User: The target is a bacterial coiled coil domain-containing protein: MSERELYEKKLKAKIDEWKAEAAKMRAKADGASADAQLEWKREVDEIEGEIERAEDRLSELRDASGDAWTSVKEGAEDAWASISKGFEKAAERFRD
The starting design is a 92-residue minibinder: SLKAEIIAVRARTSDPEEIYREFRALVDGGDVPLDPGISDFLFINIEDLTLQQFHLAASGDPDDQRRARAVRRAIELLRRALAARRAAEAAQ

This is the structural model for those sequences.
């Protein structure tokens, strides 16, 4: 297994972990009061969208070679950063 | 190397306050070294800590709120180290 394939597998494992956490957030949002549900669902929708974009970037990494791999990797890492910021923001809302 | 030292810290403890103190000492000690793969390694560690921070912050336990703040500080240290490392890589 190449270094690139190992890195891709680590990123895939992170995506799977974030998907599980987003599913937990959605379940919590569904149990919230009507007033809170819309805002929480909006936050989860945003995070799930970022995860979906990150999955697209991971797929591109698998197909990339040479110089293209570095460029695609940077885009994937930007998508991960967006997910990280989304979870940080959501953590303040779940502080109960 | 910085990578080896970070691995050793993570192997020795899962306590966020200890992790932050140890990472601060390592990062404050000088320039980020040019070890092969250090940027990828730092990135993965930032993502691991982000999930840990989320779990602690979502807890209702006041001690976990303190721990989440320590993890956030560790994340910020690693983000600065990663940015410095990437700037050094671009200059070469």
């Amino acid at each position: 297994m190449s270094e690139r394939e190992l890195y891709e597998k680590k990123l895939k494992a992170k995506i799977d972990e974030w998907k599980a956490e987003a599913a937990k957030m959605r379940a919590k949002a569904d149990g919230a009061s009507a007033d809170a549900q819309l805002e929480w669902k909006r936050e989860v929708d945003e995070i799930e969208g970022e995860i979906e974009r990150a999955e697209d970037r991971l797929s591109e990494l698998r197909d990339a070679s040479g110089d293209a791999w570095t460029s695609v990797k940077e885009g994937a890492e930007d998508a991960w950063a967006s997910i990280s910021k989304g979870f940080e923001k959501a953590a303040e809302r779940f502080r109960d | 190397s910085l990578k080896a030292e970070i691995i050793a810290v993570r192997a020795r403890t899962s306590d966020p306050e200890e992790i932050y103190r140890e990472f601060r000492a390592l990062v404050d000690g000088g320039d980020v070294p040019l070890d092969p793969g250090i940027s990828d390694f730092l990135f993965i560690n930032i993502e691991d800590l982000t999930l840990q921070q989320f779990h602690l912050a979502a807890s209702g336990d006041p001690d976990d709120q303190r721990r989440a703040r320590a993890v956030r500080r560790a994340i910020e240290l690693l983000r600065r180290a990663l940015a410095a490392r990437r700037a050094a890589e671009a200059a070469q």
Where do they meet?

Reply: The binder's third helix, helped by its fourth, lies along a largely helical target surface. There the target's Tyr7, Leu11, Trp18, Trp80, Phe87 and Phe94 sit among charged residues such as Lys14, Glu17, Lys73 and Glu77. All structures and binding outcomes here are computed, not measured.

User: With that design as the template, what do Gln53→His and Ala57→Met do in the binder's third helix?

Reply: Predicted binding is about the same, so the template stays. Met57 rests against target Ala91 and Arg95, which alanine only grazes, while position 53 remains peripheral.

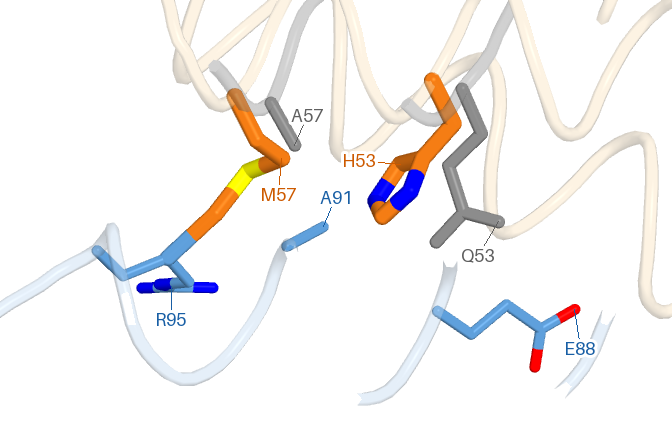
Gln53→His and Ala57→Met, with old side chains gray, new ones orange, and target Glu88, Ala91 and Arg95 blue. Dashes in these pictures mark polar contacts in a single prediction; only those that persist from model to model count as bonds in the text.

User: And Asp40→Asn, earlier in that helix?

Reply: The modelled interface holds level. Contact with target Tyr7 persists, and the salt bridge to target Lys73 becomes a hydrogen bond. Removing a negative charge near target Glu77 may offset that trade.

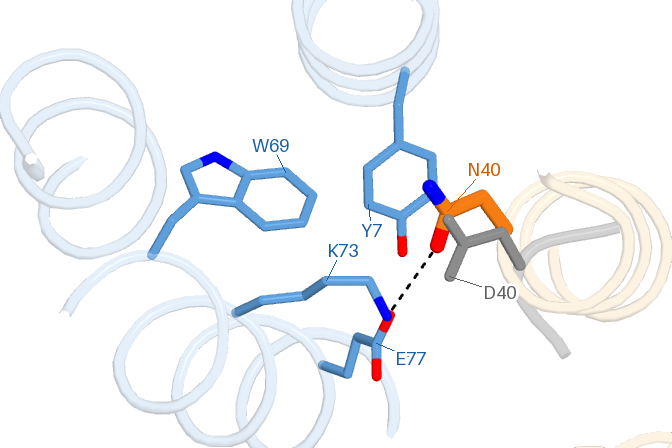
Asp40→Asn beside target Tyr7, Lys73 and Glu77.

User: What about Asp40→Trp with Arg86→Tyr in the fourth helix?

Reply: The pair is predicted to impair binding severely. It removes the charges that pair with target Lys73 and Glu77, and the binder can no longer be placed reliably. Neither replacement can be blamed alone.

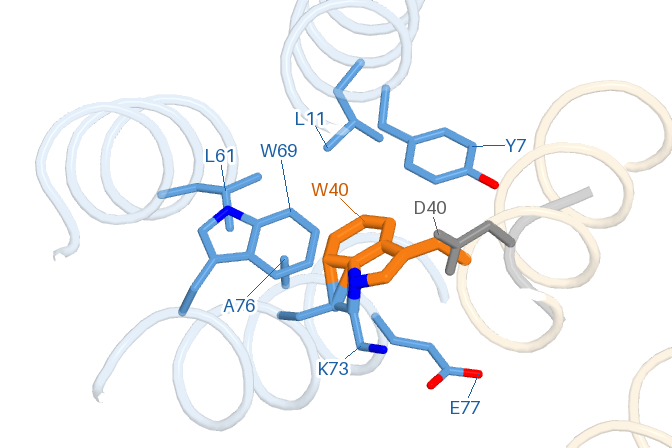
Asp40→Trp with target Tyr7, Trp69, Lys73 and Glu77.

User: How does Ala58→Ile fare in the third helix?

Reply: Predicted binding hardly moves. Alanine skims target Phe94 and Asp96, and isoleucine merely brushes target Ala91 instead.

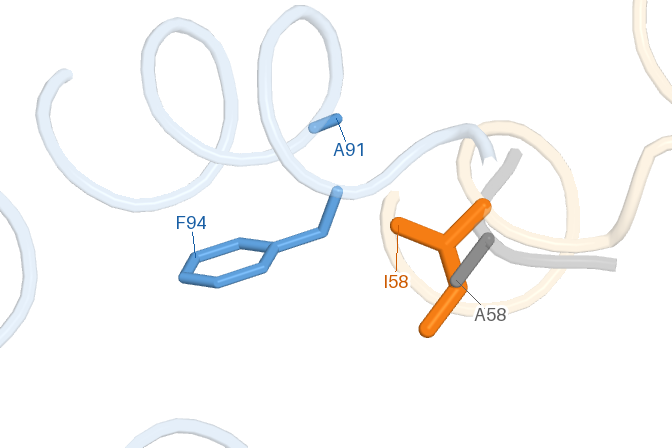
Ala58→Ile near target Ala91 and Phe94.

User: And Phe54→Val, one turn back?

Reply: The modelled interface is about as good as before. Phenylalanine reaches target Met25, Phe87, Ala90, Ala91 and Phe94, whereas valine keeps only Phe87. The contacts do not explain why this is tolerated.

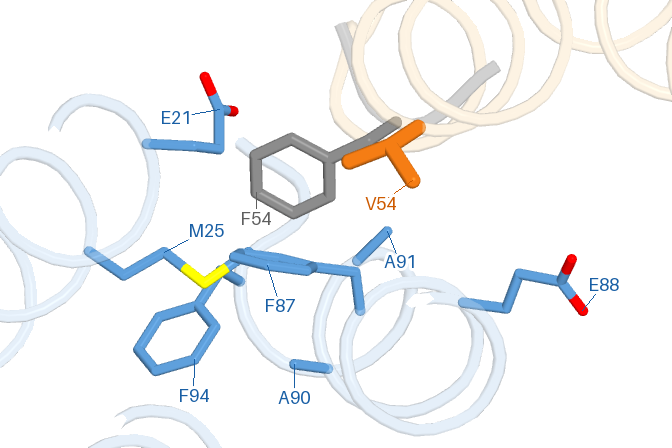
Phe54→Val among target Met25, Phe87, Ala91 and Phe94.

User: What does Thr50→Asp do, midway along that helix?

Reply: It is predicted to improve binding, and this variant becomes the template. Threonine simply lies against target Ser84; aspartate also hydrogen-bonds to it and touches target Trp18. Elsewhere, binder Arg72 forms a salt bridge with target Glu88, and the binder's backbone bonds to target Arg95 and Asp96, although binder Phe54 loses some contact. A carboxylate is a good hydrogen-bond acceptor, which may help seat the helix.

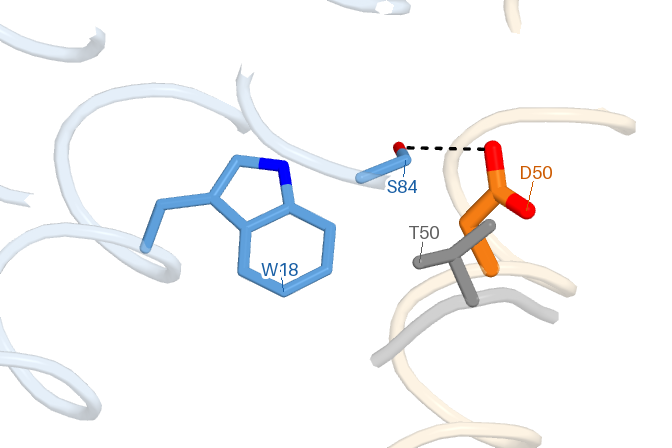
Thr50→Asp beside target Trp18 and Ser84.

User: What happens with Asp40→Leu?

Reply: The modelled interface deteriorates sharply. The binder sits differently, with position 40 leaving target Tyr7 and Lys73 for Glu21 and Ala91. Leucine offers lysine neither a salt bridge nor asparagine's hydrogen bond, suggesting that a polar contact here helps orient the binder.

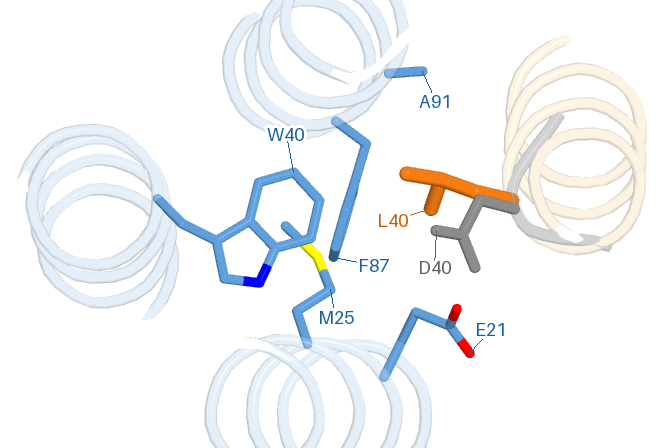
Asp40→Leu, with the old binder laid onto the new pose, near target Glu21 and Ala91.

User: And Glu47→Met, also in the third helix?

Reply: The modelled interface improves, and Met47 joins the template. Methionine keeps glutamate's contacts with target Lys14 and Trp80 and adds Leu11, which binder Phe43 gives up. Binder Asp50 now hydrogen-bonds to target Trp80 and leaves Trp18, while the backbone bond to target Asp96 lapses. A flexible, nonpolar chain probably suits these leucine and tryptophan neighbours better than a charge does.

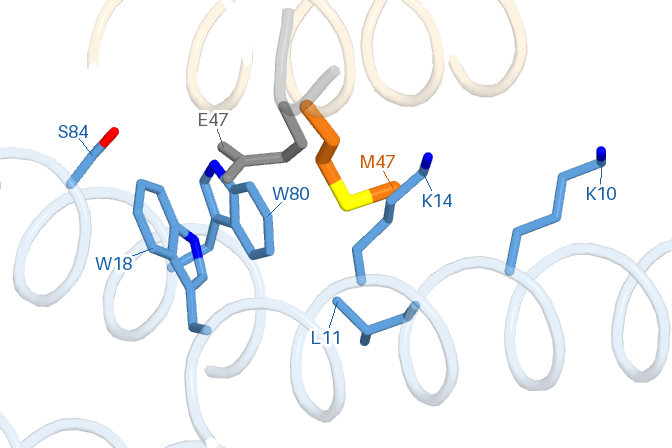
Glu47→Met among target Leu11, Lys14 and Trp80.

User: What about Gln65→Arg in the fourth helix?

Reply: Predicted binding is essentially unchanged. Both side chains touch target Arg95, but arginine trades a hydrogen bond for an encounter between like charges, at no evident cost.

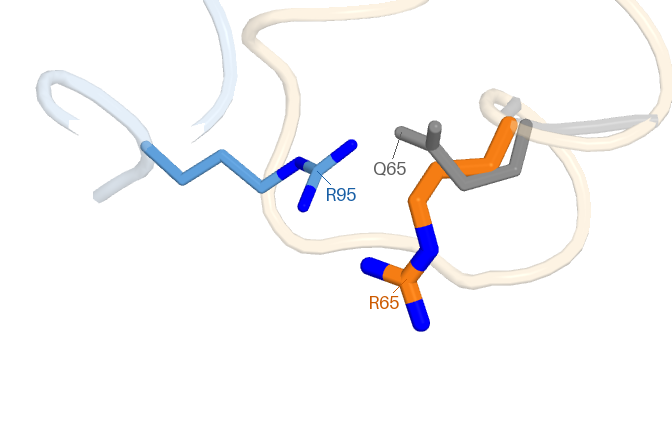
Gln65→Arg beside target Arg95.

User: How do Phe43→Gln and Asp48→Gln fare together in the third helix?

Reply: They are predicted to impair binding greatly. In the template, Phe43 lies against target Tyr7, Glu77 and Trp80, and Asp48 forms a salt bridge with target Lys14. The variant docks differently, with Gln43 grazing target Glu21 and Gln48 meeting target Phe87 and the Ser84 backbone. Losing the ring, the charge or both could be responsible.

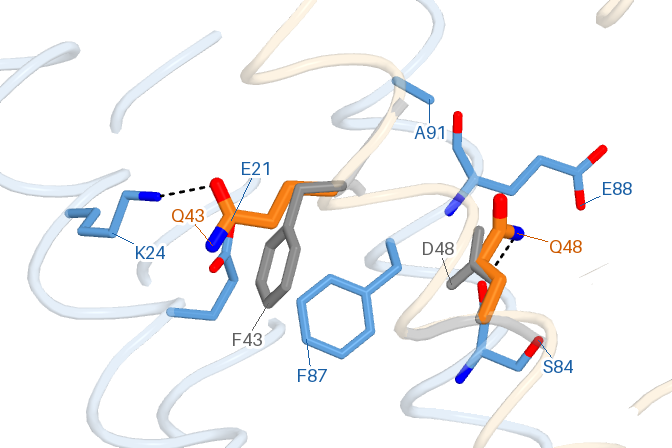
Phe43→Gln and Asp48→Gln, with the old binder laid onto the new pose, near target Glu21, Ser84 and Phe87.

User: And Met47→Ser with Arg86→Ala?

Reply: The modelled interface deteriorates. Serine hydrogen-bonds to target Trp80 but falls short of Leu11, and binder Asp50 loses its own bond to that tryptophan. Alanine meanwhile gives up the salt bridge to target Glu77. Either replacement could account for the decline.

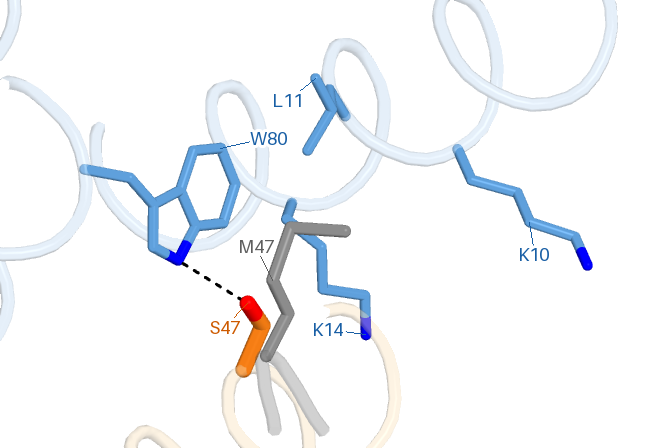
Met47→Ser among target Leu11, Lys14 and Trp80.

User: What about Ala58→Met with Arg79→Tyr, the latter in the fourth helix?

Reply: This pair is predicted to improve binding, and both enter the template. Where alanine makes only glancing contact, Met58 settles against target Ala91 and Phe94, and its backbone bond to target Asp96 returns. Position 79 just skims target Trp80 and Ala81 either way. The contacts point to methionine's nonpolar reach, but no variant separates the two replacements.

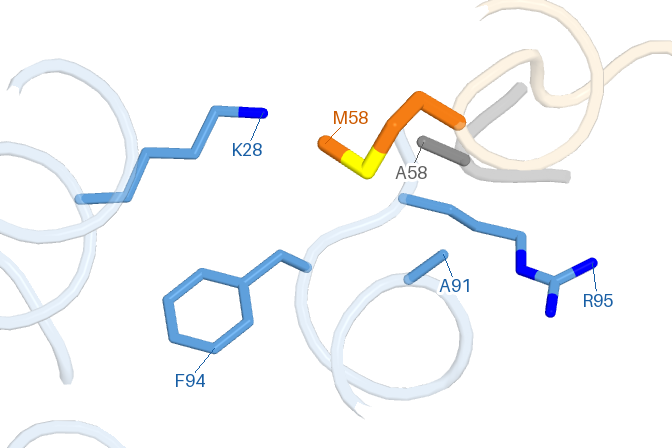
Ala58→Met near target Ala91, Phe94 and Arg95.

User: What do Asp40→Thr and Phe43→Ser do together?

Reply: They leave predicted binding about level, so neither is kept. The salt bridge to target Lys73 and the ring's contacts disappear, but Thr40 hydrogen-bonds to target Glu3 and Ser43 to target Glu77. Binder Ile44 and Met47 also gain contact with target Leu6 and Tyr7, respectively. These gains may balance the losses.

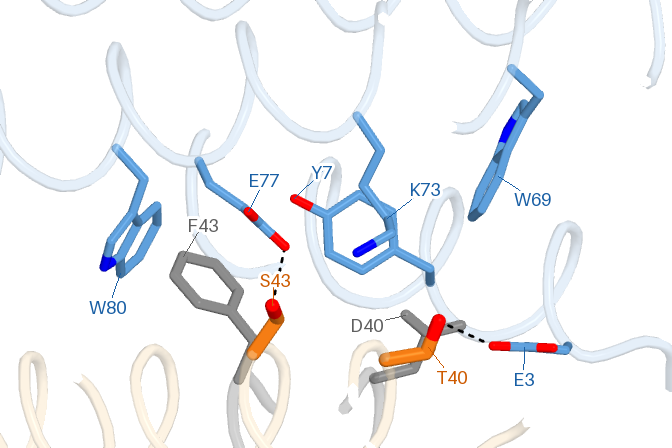
Asp40→Thr and Phe43→Ser with target Glu3, Tyr7, Lys73 and Glu77.

User: And Met47→Ile?

Reply: This replacement is predicted to impair binding. Both residues touch target Leu11, Lys14 and Trp80, so the contacts give no explanation. Isoleucine's stiffer, branched shape may fit less comfortably.

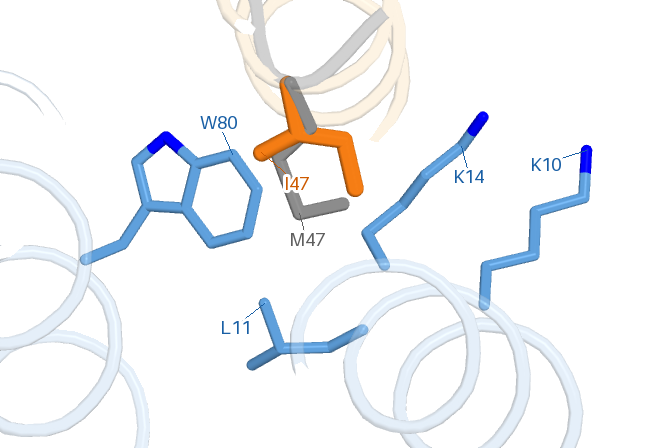
Met47→Ile among target Leu11, Lys14 and Trp80.

User: How does Phe43→Ile fare?

Reply: The modelled interface deteriorates. Isoleucine retains target Tyr7 and Glu77 but loses Trp80. That loss may matter when nothing makes up for it, as the new hydrogen bonds may do in the Thr40 and Ser43 variant.

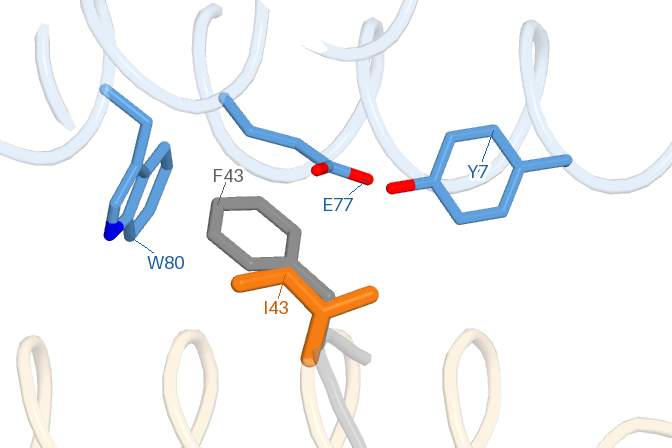
Phe43→Ile beside target Tyr7, Glu77 and Trp80.

User: What about Leu51→Asp in the third helix?

Reply: It is predicted to impair binding. Leucine lies across target Lys14, Glu17 and Trp18. Aspartate abandons those contacts and brings a negative charge near Glu17, so lost packing and repulsion probably both contribute.

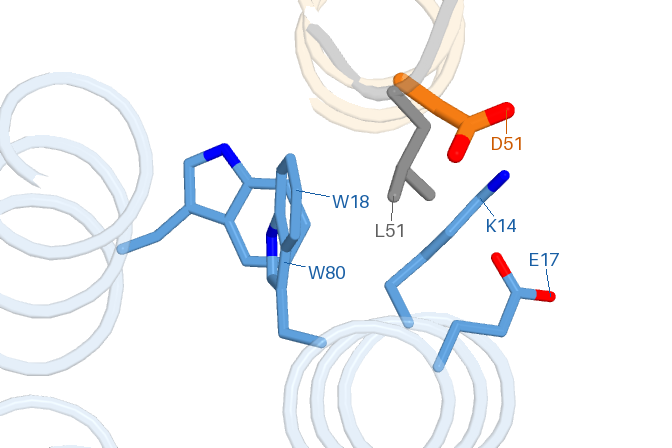
Leu51→Asp near target Lys14, Glu17 and Trp18.

User: And Gly60→Asn, in the loop after that helix?

Reply: Predicted binding stays much the same. Glycine scarcely reaches target Asp96, while asparagine hydrogen-bonds to its backbone and leans on target Arg95. The added contacts bring no clear benefit.

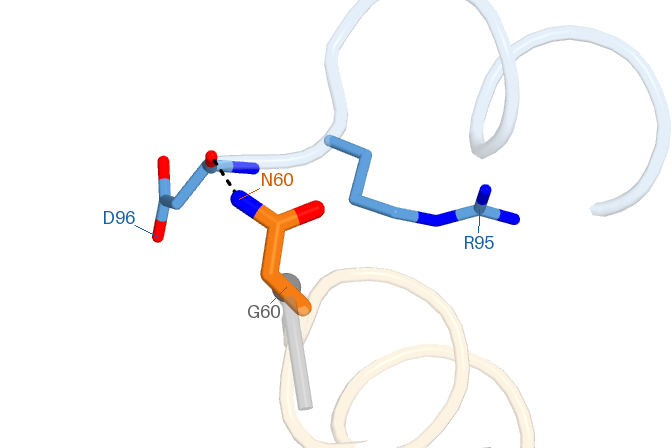
Gly60→Asn beside target Arg95 and Asp96.

User: What happens with Asp40→Trp and Ala57→Gln?

Reply: The modelled interface deteriorates. The tryptophan spreads over target Glu3, Tyr7, Trp69 and Lys73 but cannot form aspartate's salt bridge, and binder Ile44 loses target Tyr7. Gln57 meets target Glu88 and Ala91 more fully than alanine does. A cost at position 40 would fit the leucine result, though this pair does not isolate it.

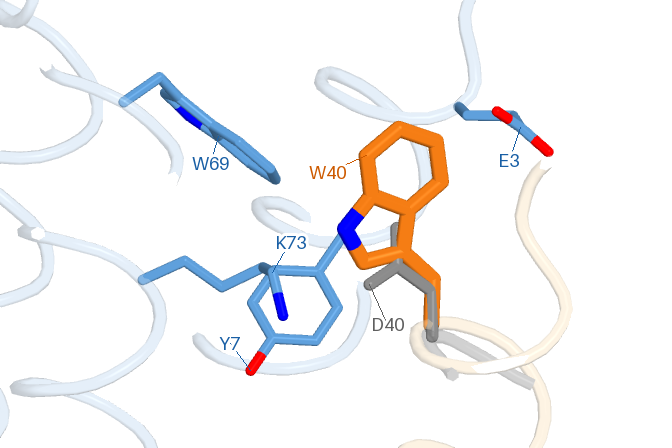
Asp40→Trp among target Glu3, Tyr7, Trp69 and Lys73.

User: And Phe43→Met with His55→Ala, both in the third helix?

Reply: There is no appreciable change in predicted binding, and the template stands. Methionine covers target Tyr7, Glu77 and Trp80 as phenylalanine does, suggesting that a ring is not essential. His55 only brushes target Glu21, so alanine has little to lose.

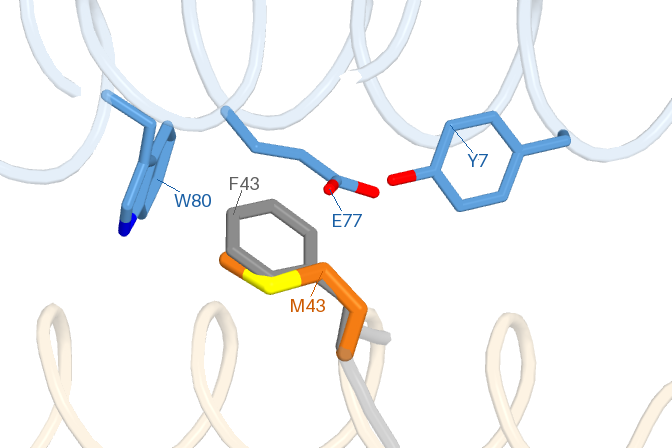
Phe43→Met beside target Tyr7, Glu77 and Trp80.

User: Which design comes out best overall?

Reply: The template carrying Glu47→Met, Thr50→Asp, Ala58→Met and Arg79→Tyr. Together they are predicted to improve binding greatly over the start, and the interface is modelled with confidence.
Its sequence is: SLKAEIIAVRARTSDPEEIYREFRALVDGGDVPLDPGISDFLFINIMDLDLQQFHLAMSGDPDDQRRARAVRRAIELLYRALAARRAAEAAQ

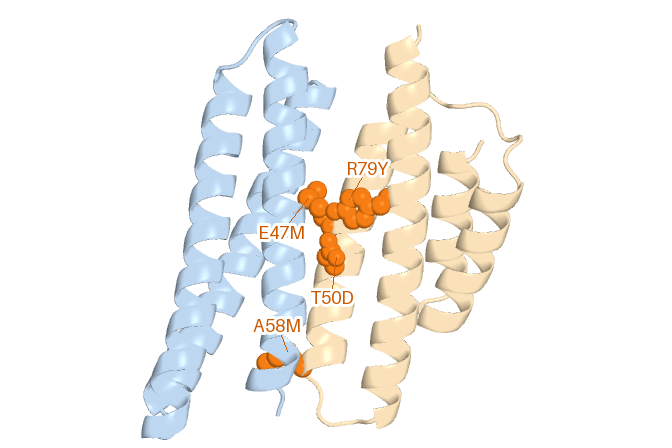
The final complex, with the target pale blue, the binder pale orange and side chains that differ from the start as orange spheres.

User: What does this target want from a binder?

Reply: The predictions favor a helix that covers the target's nonpolar patches and supplies polar partners beside them. At the centre, they favor flexible, nonpolar Met47 against target Leu11 and Trp80, a hydrogen-bond acceptor like Asp50 by target Trp80 and Ser84, and nonpolar Leu51 by target Trp18. Binder position 43 suits phenylalanine or, apparently, methionine, both long enough to reach target Trp80. Farther along, Met58 covers target Ala91 and Phe94, though its benefit is seen only together with Tyr79.

Around this core, the predictions favor a small polar residue at binder position 40, where aspartate pairs with target Lys73. Binder Asp48, Arg72 and Arg86 form salt bridges with target Lys14, Glu88 and Glu77, respectively, although none is tested alone.

The predictions argue against bulky nonpolar residues at binder position 40, isoleucine at 43 or 47, and a negative charge at 51. Extra contact at binder positions 57 and 60 offers no clear predicted gain.